Mutating a nanobody against the protease inhibitor Inh

The target is the protease inhibitor Inh from Rhodobacterales, and the sequence used may be a single domain of it. Its site spans several strands, rich in aromatic side chains, and the neighbouring loops, which carry several acidic residues.

Target sequence: MMRCLVACLICAATPLWAEEPLDGAAFEARVTGKTLTFQVQGQSYGAEQYLPGRRVIWAFDGGPCHAGHWFEPDPGRICFRYDHDPGDLQCWAFFDDGGQLRARFEGALPQDDLIEARRSPVPLACPGPDVGV

Starting nanobody sequence: QVQLQESGGGLVQAGGSLRLSCAASGSISLLIRMGWYRQAPGKEREQVAGIYLDGETEYADSVKGRFTISRDNDTVYLQMNSLKPEDTAVYYCAARPPGESYSSDEYDYWGQGTQVTVSS

The predicted pose of the binder on its target:
Amino acid sequence: MMRCLVACLICAATPLWAEEPLDGAAFEARVTGKTLTFQVQGQSYGAEQYLPGRRVIWAFDGGPCHAGHWFEPDPGRICFRYDHDPGDLQCWAFFDDGGQLRARFEGALPQDDLIEARRSPVPLACPGPDVGV
Amino acid sequence: QVQLQESGGGLVQAGGSLRLSCAASGSISLLIRMGWYRQAPGKEREQVAGIYLDGETEYADSVKGRFTISRDNDTVYLQMNSLKPEDTAVYYCAARPPGESYSSDEYDYWGQGTQVTVSS
Repeated sequence: MMRCLVACLICAATPLWAEEPLDGAAFEARVTGKTLTFQVQGQSYGAEQYLPGRRVIWAFDGGPCHAGHWFEPDPGRICFRYDHDPGDLQCWAFFDDGGQLRARFEGALPQDDLIEARRSPVPLACPGPDVGV
Repeated sequence: QVQLQESGGGLVQAGGSLRLSCAASGSISLLIRMGWYRQAPGKEREQVAGIYLDGETEYADSVKGRFTISRDNDTVYLQMNSLKPEDTAVYYCAARPPGESYSSDEYDYWGQGTQVTVSS
């Protein structure tokens, strides 16, 4: 009886960590109107501004900005398509990790998850003619 | 972050072979495409070969049938056979993570390059 209870407590801590990803409605509510920065393994990766209508503007750290859209083809599968490369579909699962987003690229390993580092209402700064529409 | 390191360049006679390697380190499971570019003196950099995560490959017309790209998780290879003097260039390994670059043909991570010299 005591051995079973101790094993159950440890197992409850382990199996119950398998969170379901946010669905599109929950993801939309979390990100719209914000700019999120992401890190991978503690290093700066990029930033994405989320606009109304499921529009996005993405930049790698130190890189140029690119506009696109996200959509949810299946529950919990959040896919991004950028305007100048519409054939390059990139799909992610997003998890709420204690109020912080964790993004897993489809087929990638958990140690390579992107981690939300900052969330801000300030738009992504993008050089060029599209910045001040 | 991803770091790329090329190796396997050198001097070879025309008709010979070389095998280039590119070792990736860091967040390697995020690499959706890897490839090889080359740049000869006074010329623009050109794509030589590319490989996706699913193993699909692409080649420049000038190297089809002579060059073979392959990938083993964190390492990409370029087997170069029947080398010609016009293959002389600095060869760069490149990788594309999820997100978006300025151009669909651009990569966001680049190696330092390895010199390949083909003598007649």

Residues are numbered sequentially along each chain, without an antibody numbering scheme. All structures and binding effects here are model predictions, and experiments might show something different. Each step mutates the parent, meaning the best design so far, and is judged against it. The starting nanobody meets the target through its CDR1 and CDR3 loops.

1. Would I32V, Y102Q and S104D strengthen how the binder grips the target? Prediction: No, they weaken the grip. In the parent, binder I32 rests on target F105, binder Y102 on target P64, and binder S104 on target D85. The variant cannot be placed reliably, so its contacts are unknown. A shorter side chain, a lost ring and an acid beside another acid are all plausible costs.

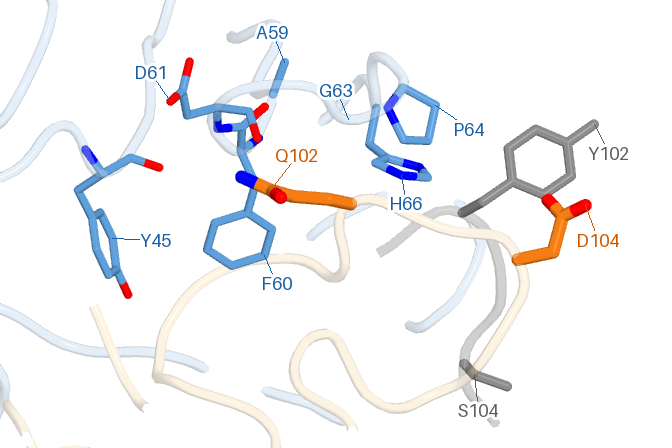
Y102Q and S104D near target F60, P64 and H66, with old side chains gray, new ones orange and target residues blue, as in all close-ups. Here and below, any dashes link polar atoms that lie close in one sampled model; the text follows the consensus of the predictions, so the two can differ.

2. Can S29L and D108M be regarded as beneficial for engagement of the target? Prediction: No, they are detrimental. Binder S29 in CDR1 lies against target A108 and L109 and hydrogen bonds to L109 and D112, while binder D108 in CDR3 only grazes target F60. No dependable pose emerges for the variant. Leucine may be too bulky beside that target loop, though the methionine could also be responsible.

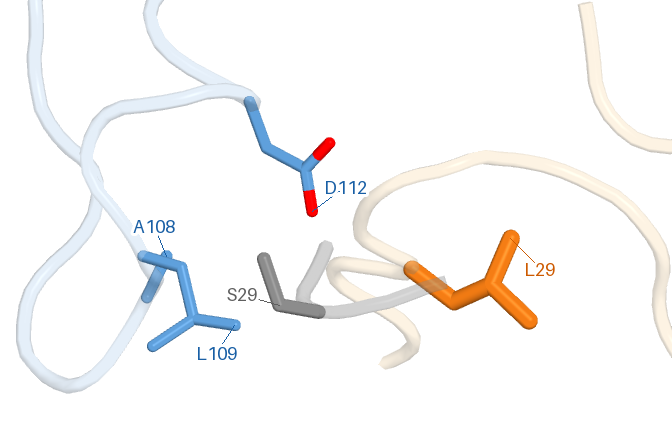
S29L beside target A108, L109 and D112.

3. How would you describe the impact of I28P, S103L and S104L on binding? Prediction: Negative, most likely. Binder I28 brushes target D112, binder S103 has no lasting contact, and binder S104 lies against target D85. The variant's position is uncertain. Proline may constrain CDR1, and two leucines may be a poor match for the acidic patch near CDR3.

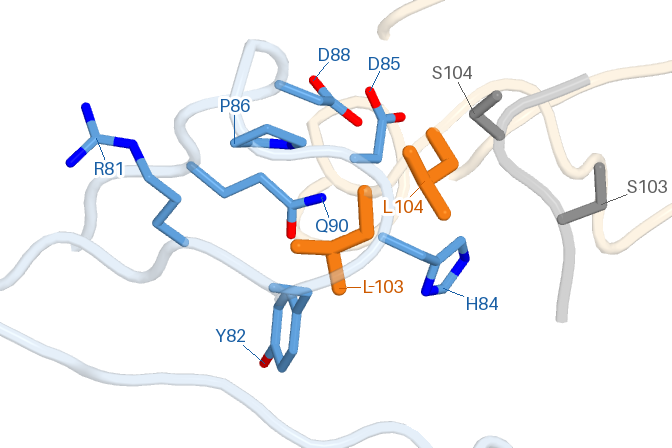
S103L and S104L with target H84, D85 and D88.

4. Would G26I and S27R give the binder a firmer hold? Prediction: No, they loosen it. In the parent's CDR1, G26 skims target Q41 and D112, and S27 sits against target V40. Both small residues become large ones, and the model finds no convincing placement. Crowding or the loss of glycine's backbone freedom could explain this.

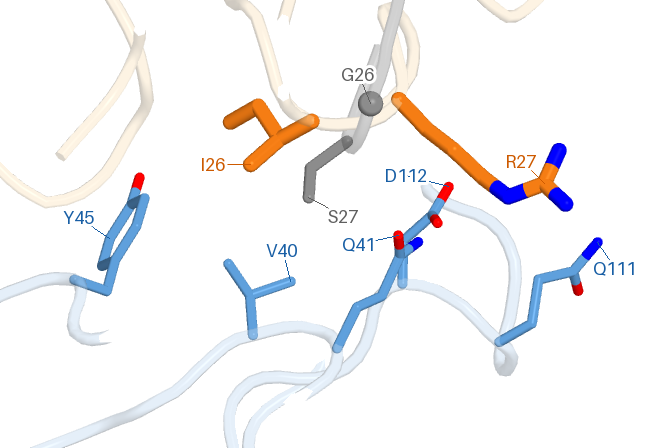
G26I and S27R with target V40, Q41 and D112.

5. Can I28H, L30I and S104H be considered helpful for engaging the target? Prediction: No, they are harmful. Binder L30 nestles against target Y45, F105 and D112, with binder I28 marginally near D112 and binder S104 against target D85. The new contacts cannot be read with confidence. Isoleucine branches closer to the backbone than leucine and may fit the aromatic surface less well, but either histidine might contribute.

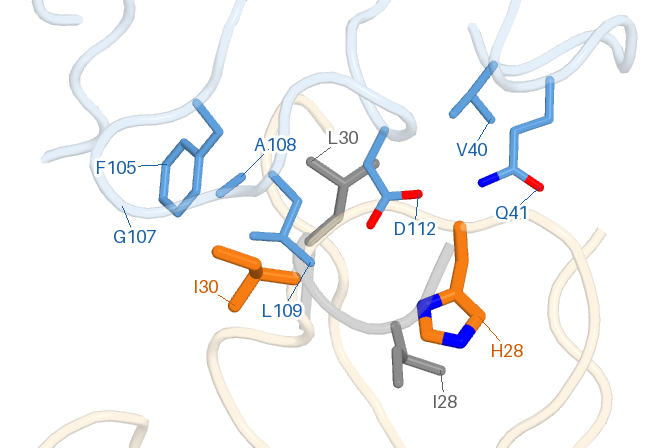
L30I and I28H near target V40, F105 and D112.

6. What impact would P98Y, E100L and Y102T have on binding? Prediction: Negative, most likely. Binder P98 lies on target W92 and F105 and hydrogen bonds through its backbone to Y45. Binder E100 meets target H66, Y82 and H84, hydrogen bonding to the last, but sits close to the like charges of D85 and D88. Binder Y102 covers target P64. The variant has no trustworthy pose, perhaps because tyrosine and leucine need more room than this stretch of CDR3 has.

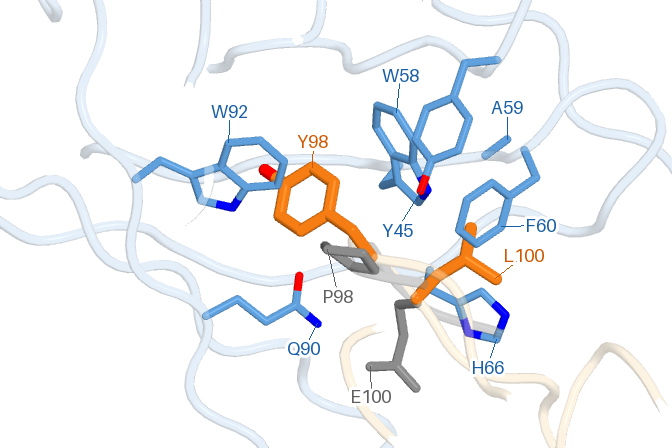
P98Y and E100L among target Y45, W58, F60 and W92.

7. Would S29R, G99L and S101D tighten the binder's grip? Prediction: No, they weaken it. Binder S29 hydrogen bonds to target L109 and D112. In CDR3, the backbone of G99 bonds to target Q90, and that of S101 to target H66 and H84. The variant's placement is unresolved. Larger side chains could hold those backbone groups away from their partners, and aspartate adds negative charge near an acidic loop.

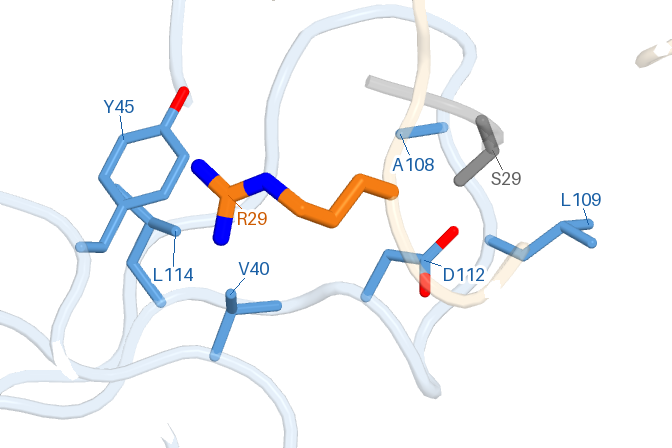
S29R beside target A108, L109 and D112.

8. Can G99S and Y102L be regarded as beneficial for engagement? Prediction: No, they are detrimental. Binder G99 makes the backbone bond to target Q90, and binder Y102 lays its ring on target P64. No reliable complex is obtained. Position 99 may have no room for a side chain, or leucine may be a poor substitute for an aromatic face against proline. The pair does not separate these possibilities.

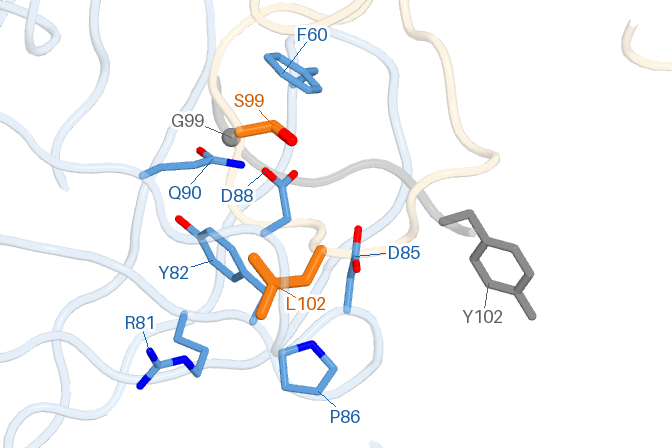
G99S and Y102L with target F60, D85 and Q90.

9. How would you describe the effect of S29D and R96K on binding? Prediction: Negative, most likely. In the parent, S29 hydrogen bonds to target D112, and R96 in CDR3 forms salt bridges with target D85 and D88. The variant is not placed with confidence. Aspartate could repel D112, and lysine, although still positive, lacks the broad guanidinium group that helps arginine span two acids.

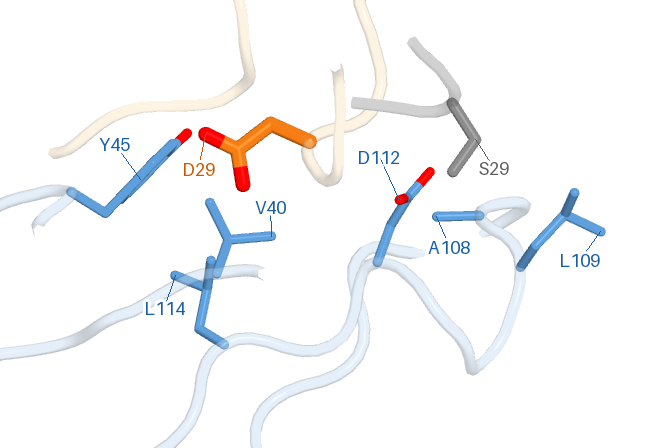
S29D with target L109 and D112.

10. Would S29P, P98A and E100G strengthen how the binder grips the target? Prediction: Yes, they strengthen binding, and the variant becomes the parent. Binder P29 trades serine's contacts with target A108, L109 and D112 for packing on Y45, so those hydrogen bonds appear dispensable. Binder A98 keeps proline's contacts with target Y45, W92 and F105. Binder G100 only grazes target W58, F60 and Y82, giving up the bond to H84 but removing a negative charge near D85 and D88. Elsewhere, binder I32 gains target Q90, binder L53 gains target F105 and A108, and binder S27 leaves target V40. Relief of repulsion is a plausible benefit, but no mutation can be credited alone.

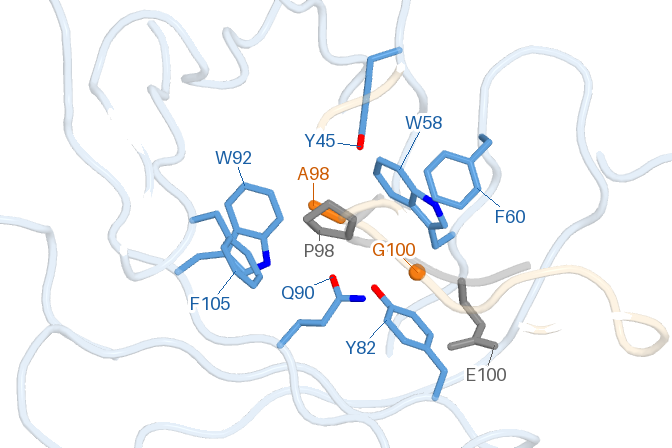
P98A and E100G among target Y45, W58, F60, W92 and F105.

11. Can L30Y and L53Y be regarded as beneficial for engaging the target? Prediction: No, they are detrimental. Both binder leucines lie against target F105, with L30 also touching target D112 and L53, in CDR2, touching target A108. The double tyrosine variant has no settled pose. Two large rings converging on the same phenylalanine may overfill the space.

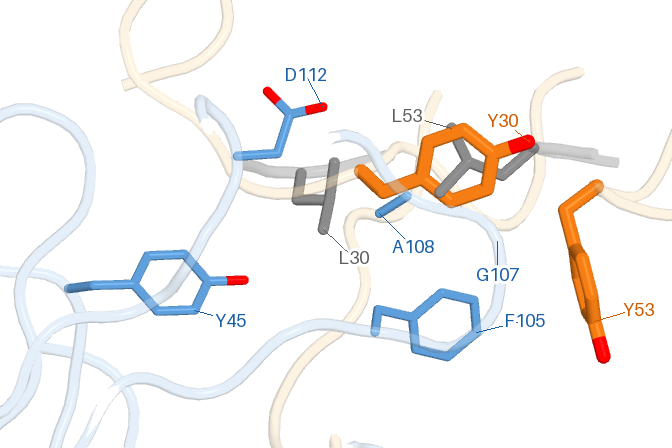
L30Y and L53Y around target F105, A108 and D112.

12. How would you describe the impact of L53I and S101G on binding? Prediction: Positive, most likely, and both mutations are carried forward. Binder I53 keeps leucine's packing on target F105 and A108. Binder S101 only brushes target F60, H66, H84 and D85 in this parent, whereas G101 makes backbone hydrogen bonds to H66 and H84. Glycine may let the loop approach the histidines more closely, although isoleucine could share in the gain.

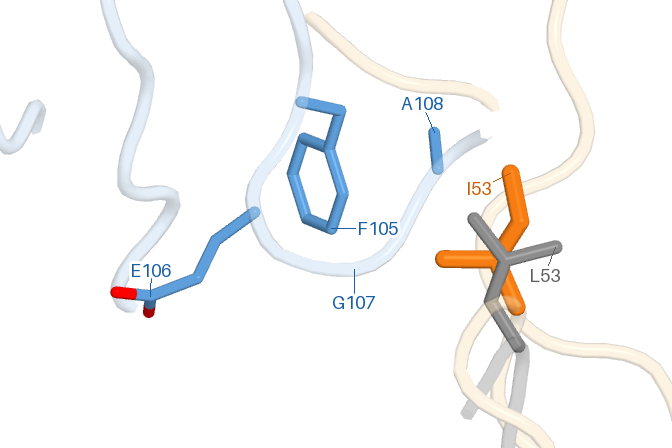
L53I beside target F105, G107 and A108.

13. Would I53L, D54S and S103G improve the binder's hold? Prediction: No, they weaken it greatly. Binder I53 rests on target F105 and A108, and binder D54 on target G107, but neither replacement keeps a stable contact. Binder position 103 goes from grazing target H84 and D85 to grazing only D85. The release of CDR2 may explain the loss. Leucine packs well at 53 in an earlier parent, so it is unlikely to be the whole cause.

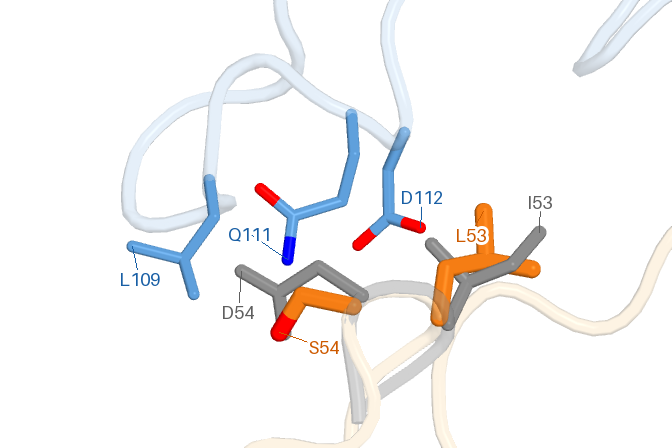
I53L and D54S with target L109, Q111 and D112.

14. Can P29S and E106K be considered helpful for engagement? Prediction: Yes, they are beneficial, and the variant is the new parent. Binder P29 packs on target Y45, while the restored serine only skims Y45 and V40. Binder position 106 has no lasting target contact before or after. Elsewhere, binder I28 settles onto target Y45 and F60, and binder R33 gains a salt bridge to target D88 as binder R96 loses some packing there. A freer CDR1 and a more positive binder may both help, though neither is tested alone.

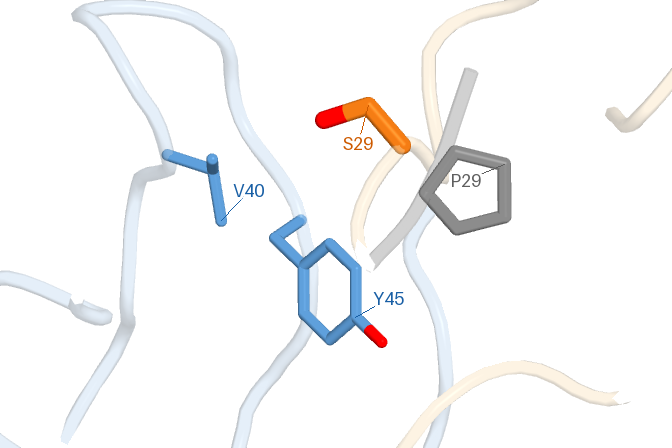
P29S beside target V40 and Y45.

15. What effect would S27I, P97L and A98T have on binding? Prediction: Negative, most likely. Binder position 27 moves from target Q43 to V40, Y45 and D112. Binder L97 only brushes target Y45 and F60, where proline sits firmly on F60. Binder T98 keeps alanine's contacts and adds a hydrogen bond to target Q90. The pose shifts, and binder S29 gains target A108 and D112, but binder I28 leaves target Y45 and F60 and binder L30 loses its backbone bond to Y45. The new contacts apparently do not repay these losses.

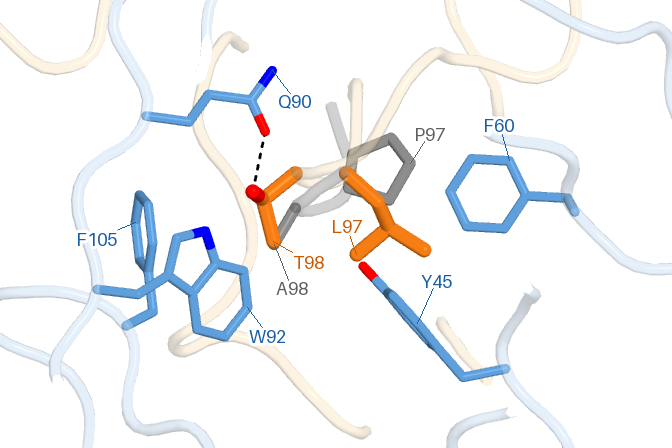
P97L and A98T with target Y45, F60, Q90 and W92.

16. Would G100M and S103G strengthen the binder's grip? Prediction: No, they weaken it sharply. Binder G100 lightly touches target W58, F60, H66, Y82 and H84, while methionine reaches in among target F38, W58, F80, W92 and F94. Binder position 103 remains peripheral, near target D85. Binder Y102 gains target H66, but binder A98 loses target F105 and binder G101 loses its backbone bond to target H84. Burying methionine may displace the loop, though S103G, shared with step 13, could also be costly.

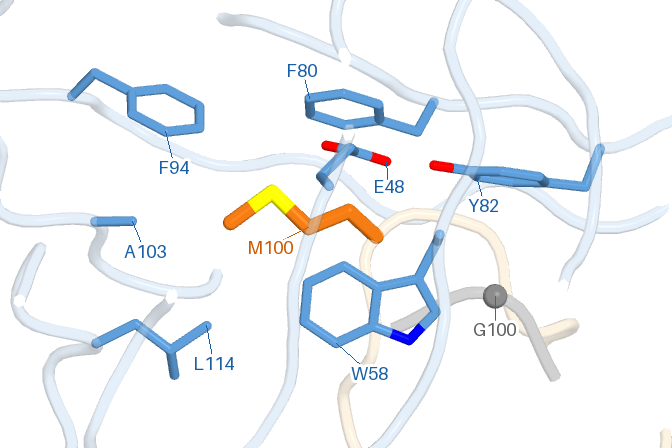
G100M among target W58, F80, Y82 and F94.

17. Can I28M, L30D and P97V be regarded as beneficial for engaging the target? Prediction: No, they are strongly detrimental. In the parent, I28 lies on target Y45 and F60, and P97 also on F60. Binder L30 contacts target Y45, W92 and D112, with a backbone bond to Y45. The variant has no credible placement. Aspartate seems especially ill suited to an aromatic surface bordered by an acid, but all three mutations alter the packing there.

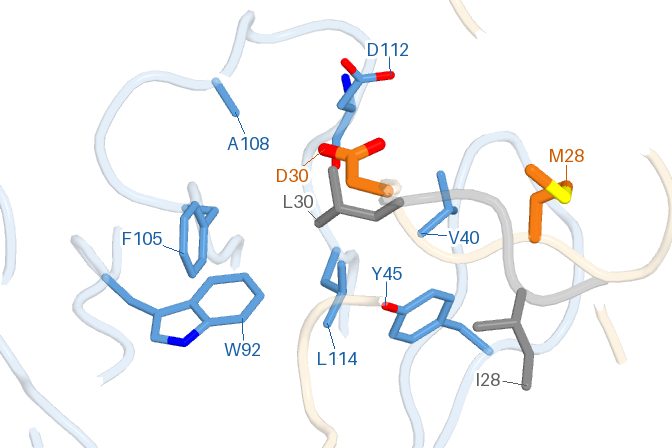
I28M and L30D near target Y45, W92 and D112.

18. How would you describe the impact of G100E and G101E on binding? Prediction: Strongly negative, most likely. In the parent, G100 sits lightly against target aromatic residues, and G101 bonds through its backbone to target H84. The variant adopts another pose, in which binder E100 makes a backbone bond to target Q39 and binder E101 grazes target S44, D61 and R118. Two glutamates probably bring too much bulk and negative charge near target D85 and D88.

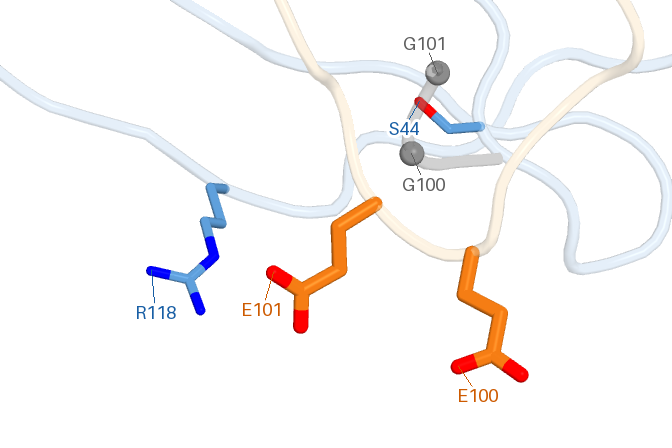
G100E and G101E with target S44 and R118.

The best design is the one from step 14, which differs from the start by L53I, P98A, E100G, S101G and E106K. It is predicted to bind far better than the starting nanobody, with moderate confidence in the modelled interface.

Final nanobody sequence: QVQLQESGGGLVQAGGSLRLSCAASGSISLLIRMGWYRQAPGKEREQVAGIYIDGETEYADSVKGRFTISRDNDTVYLQMNSLKPEDTAVYYCAARPAGGGYSSDKYDYWGQGTQVTVSS

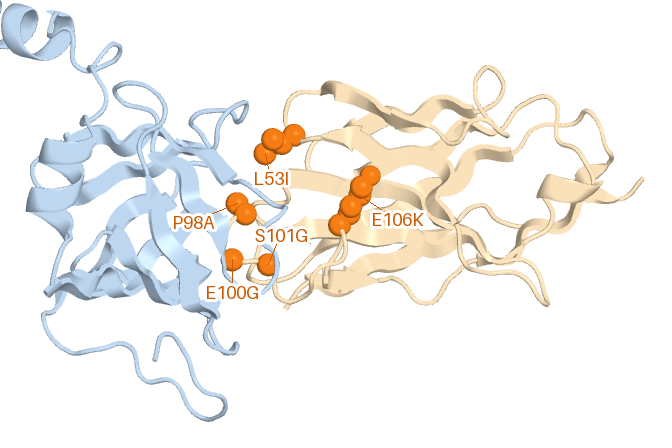
The final complex, with the target pale blue, the binder pale orange and side chains that differ from the start as orange spheres.

The predictions favor modest nonpolar side chains against the target's aromatic surface. Binder I28, L30, I32, I53, P97 and A98 together cover target Y45, F60, W92 and F105, and binder Y102 adds a ring against target P64. They also favor a compact CDR3 tip, with glycines at 99 to 101, where the backbone hydrogen bonds to target Q90 and H84. The backbones of binder L30 and A98 likewise bond to target Y45. Target D85 and D88 are best met by positive charge, supplied by binder R96 and R33, with lysine at binder 106 a possible indirect help.

The predictions disfavor bulky side chains at binder positions 98 to 101, acids facing the target's aspartates, tyrosines crowded around target F105, and changes that pull CDR2 away. Because every step combines mutations, these preferences are inferences from groups of changes. Extra contacts do not guarantee better predicted binding, particularly when they come at the expense of existing backbone hydrogen bonds.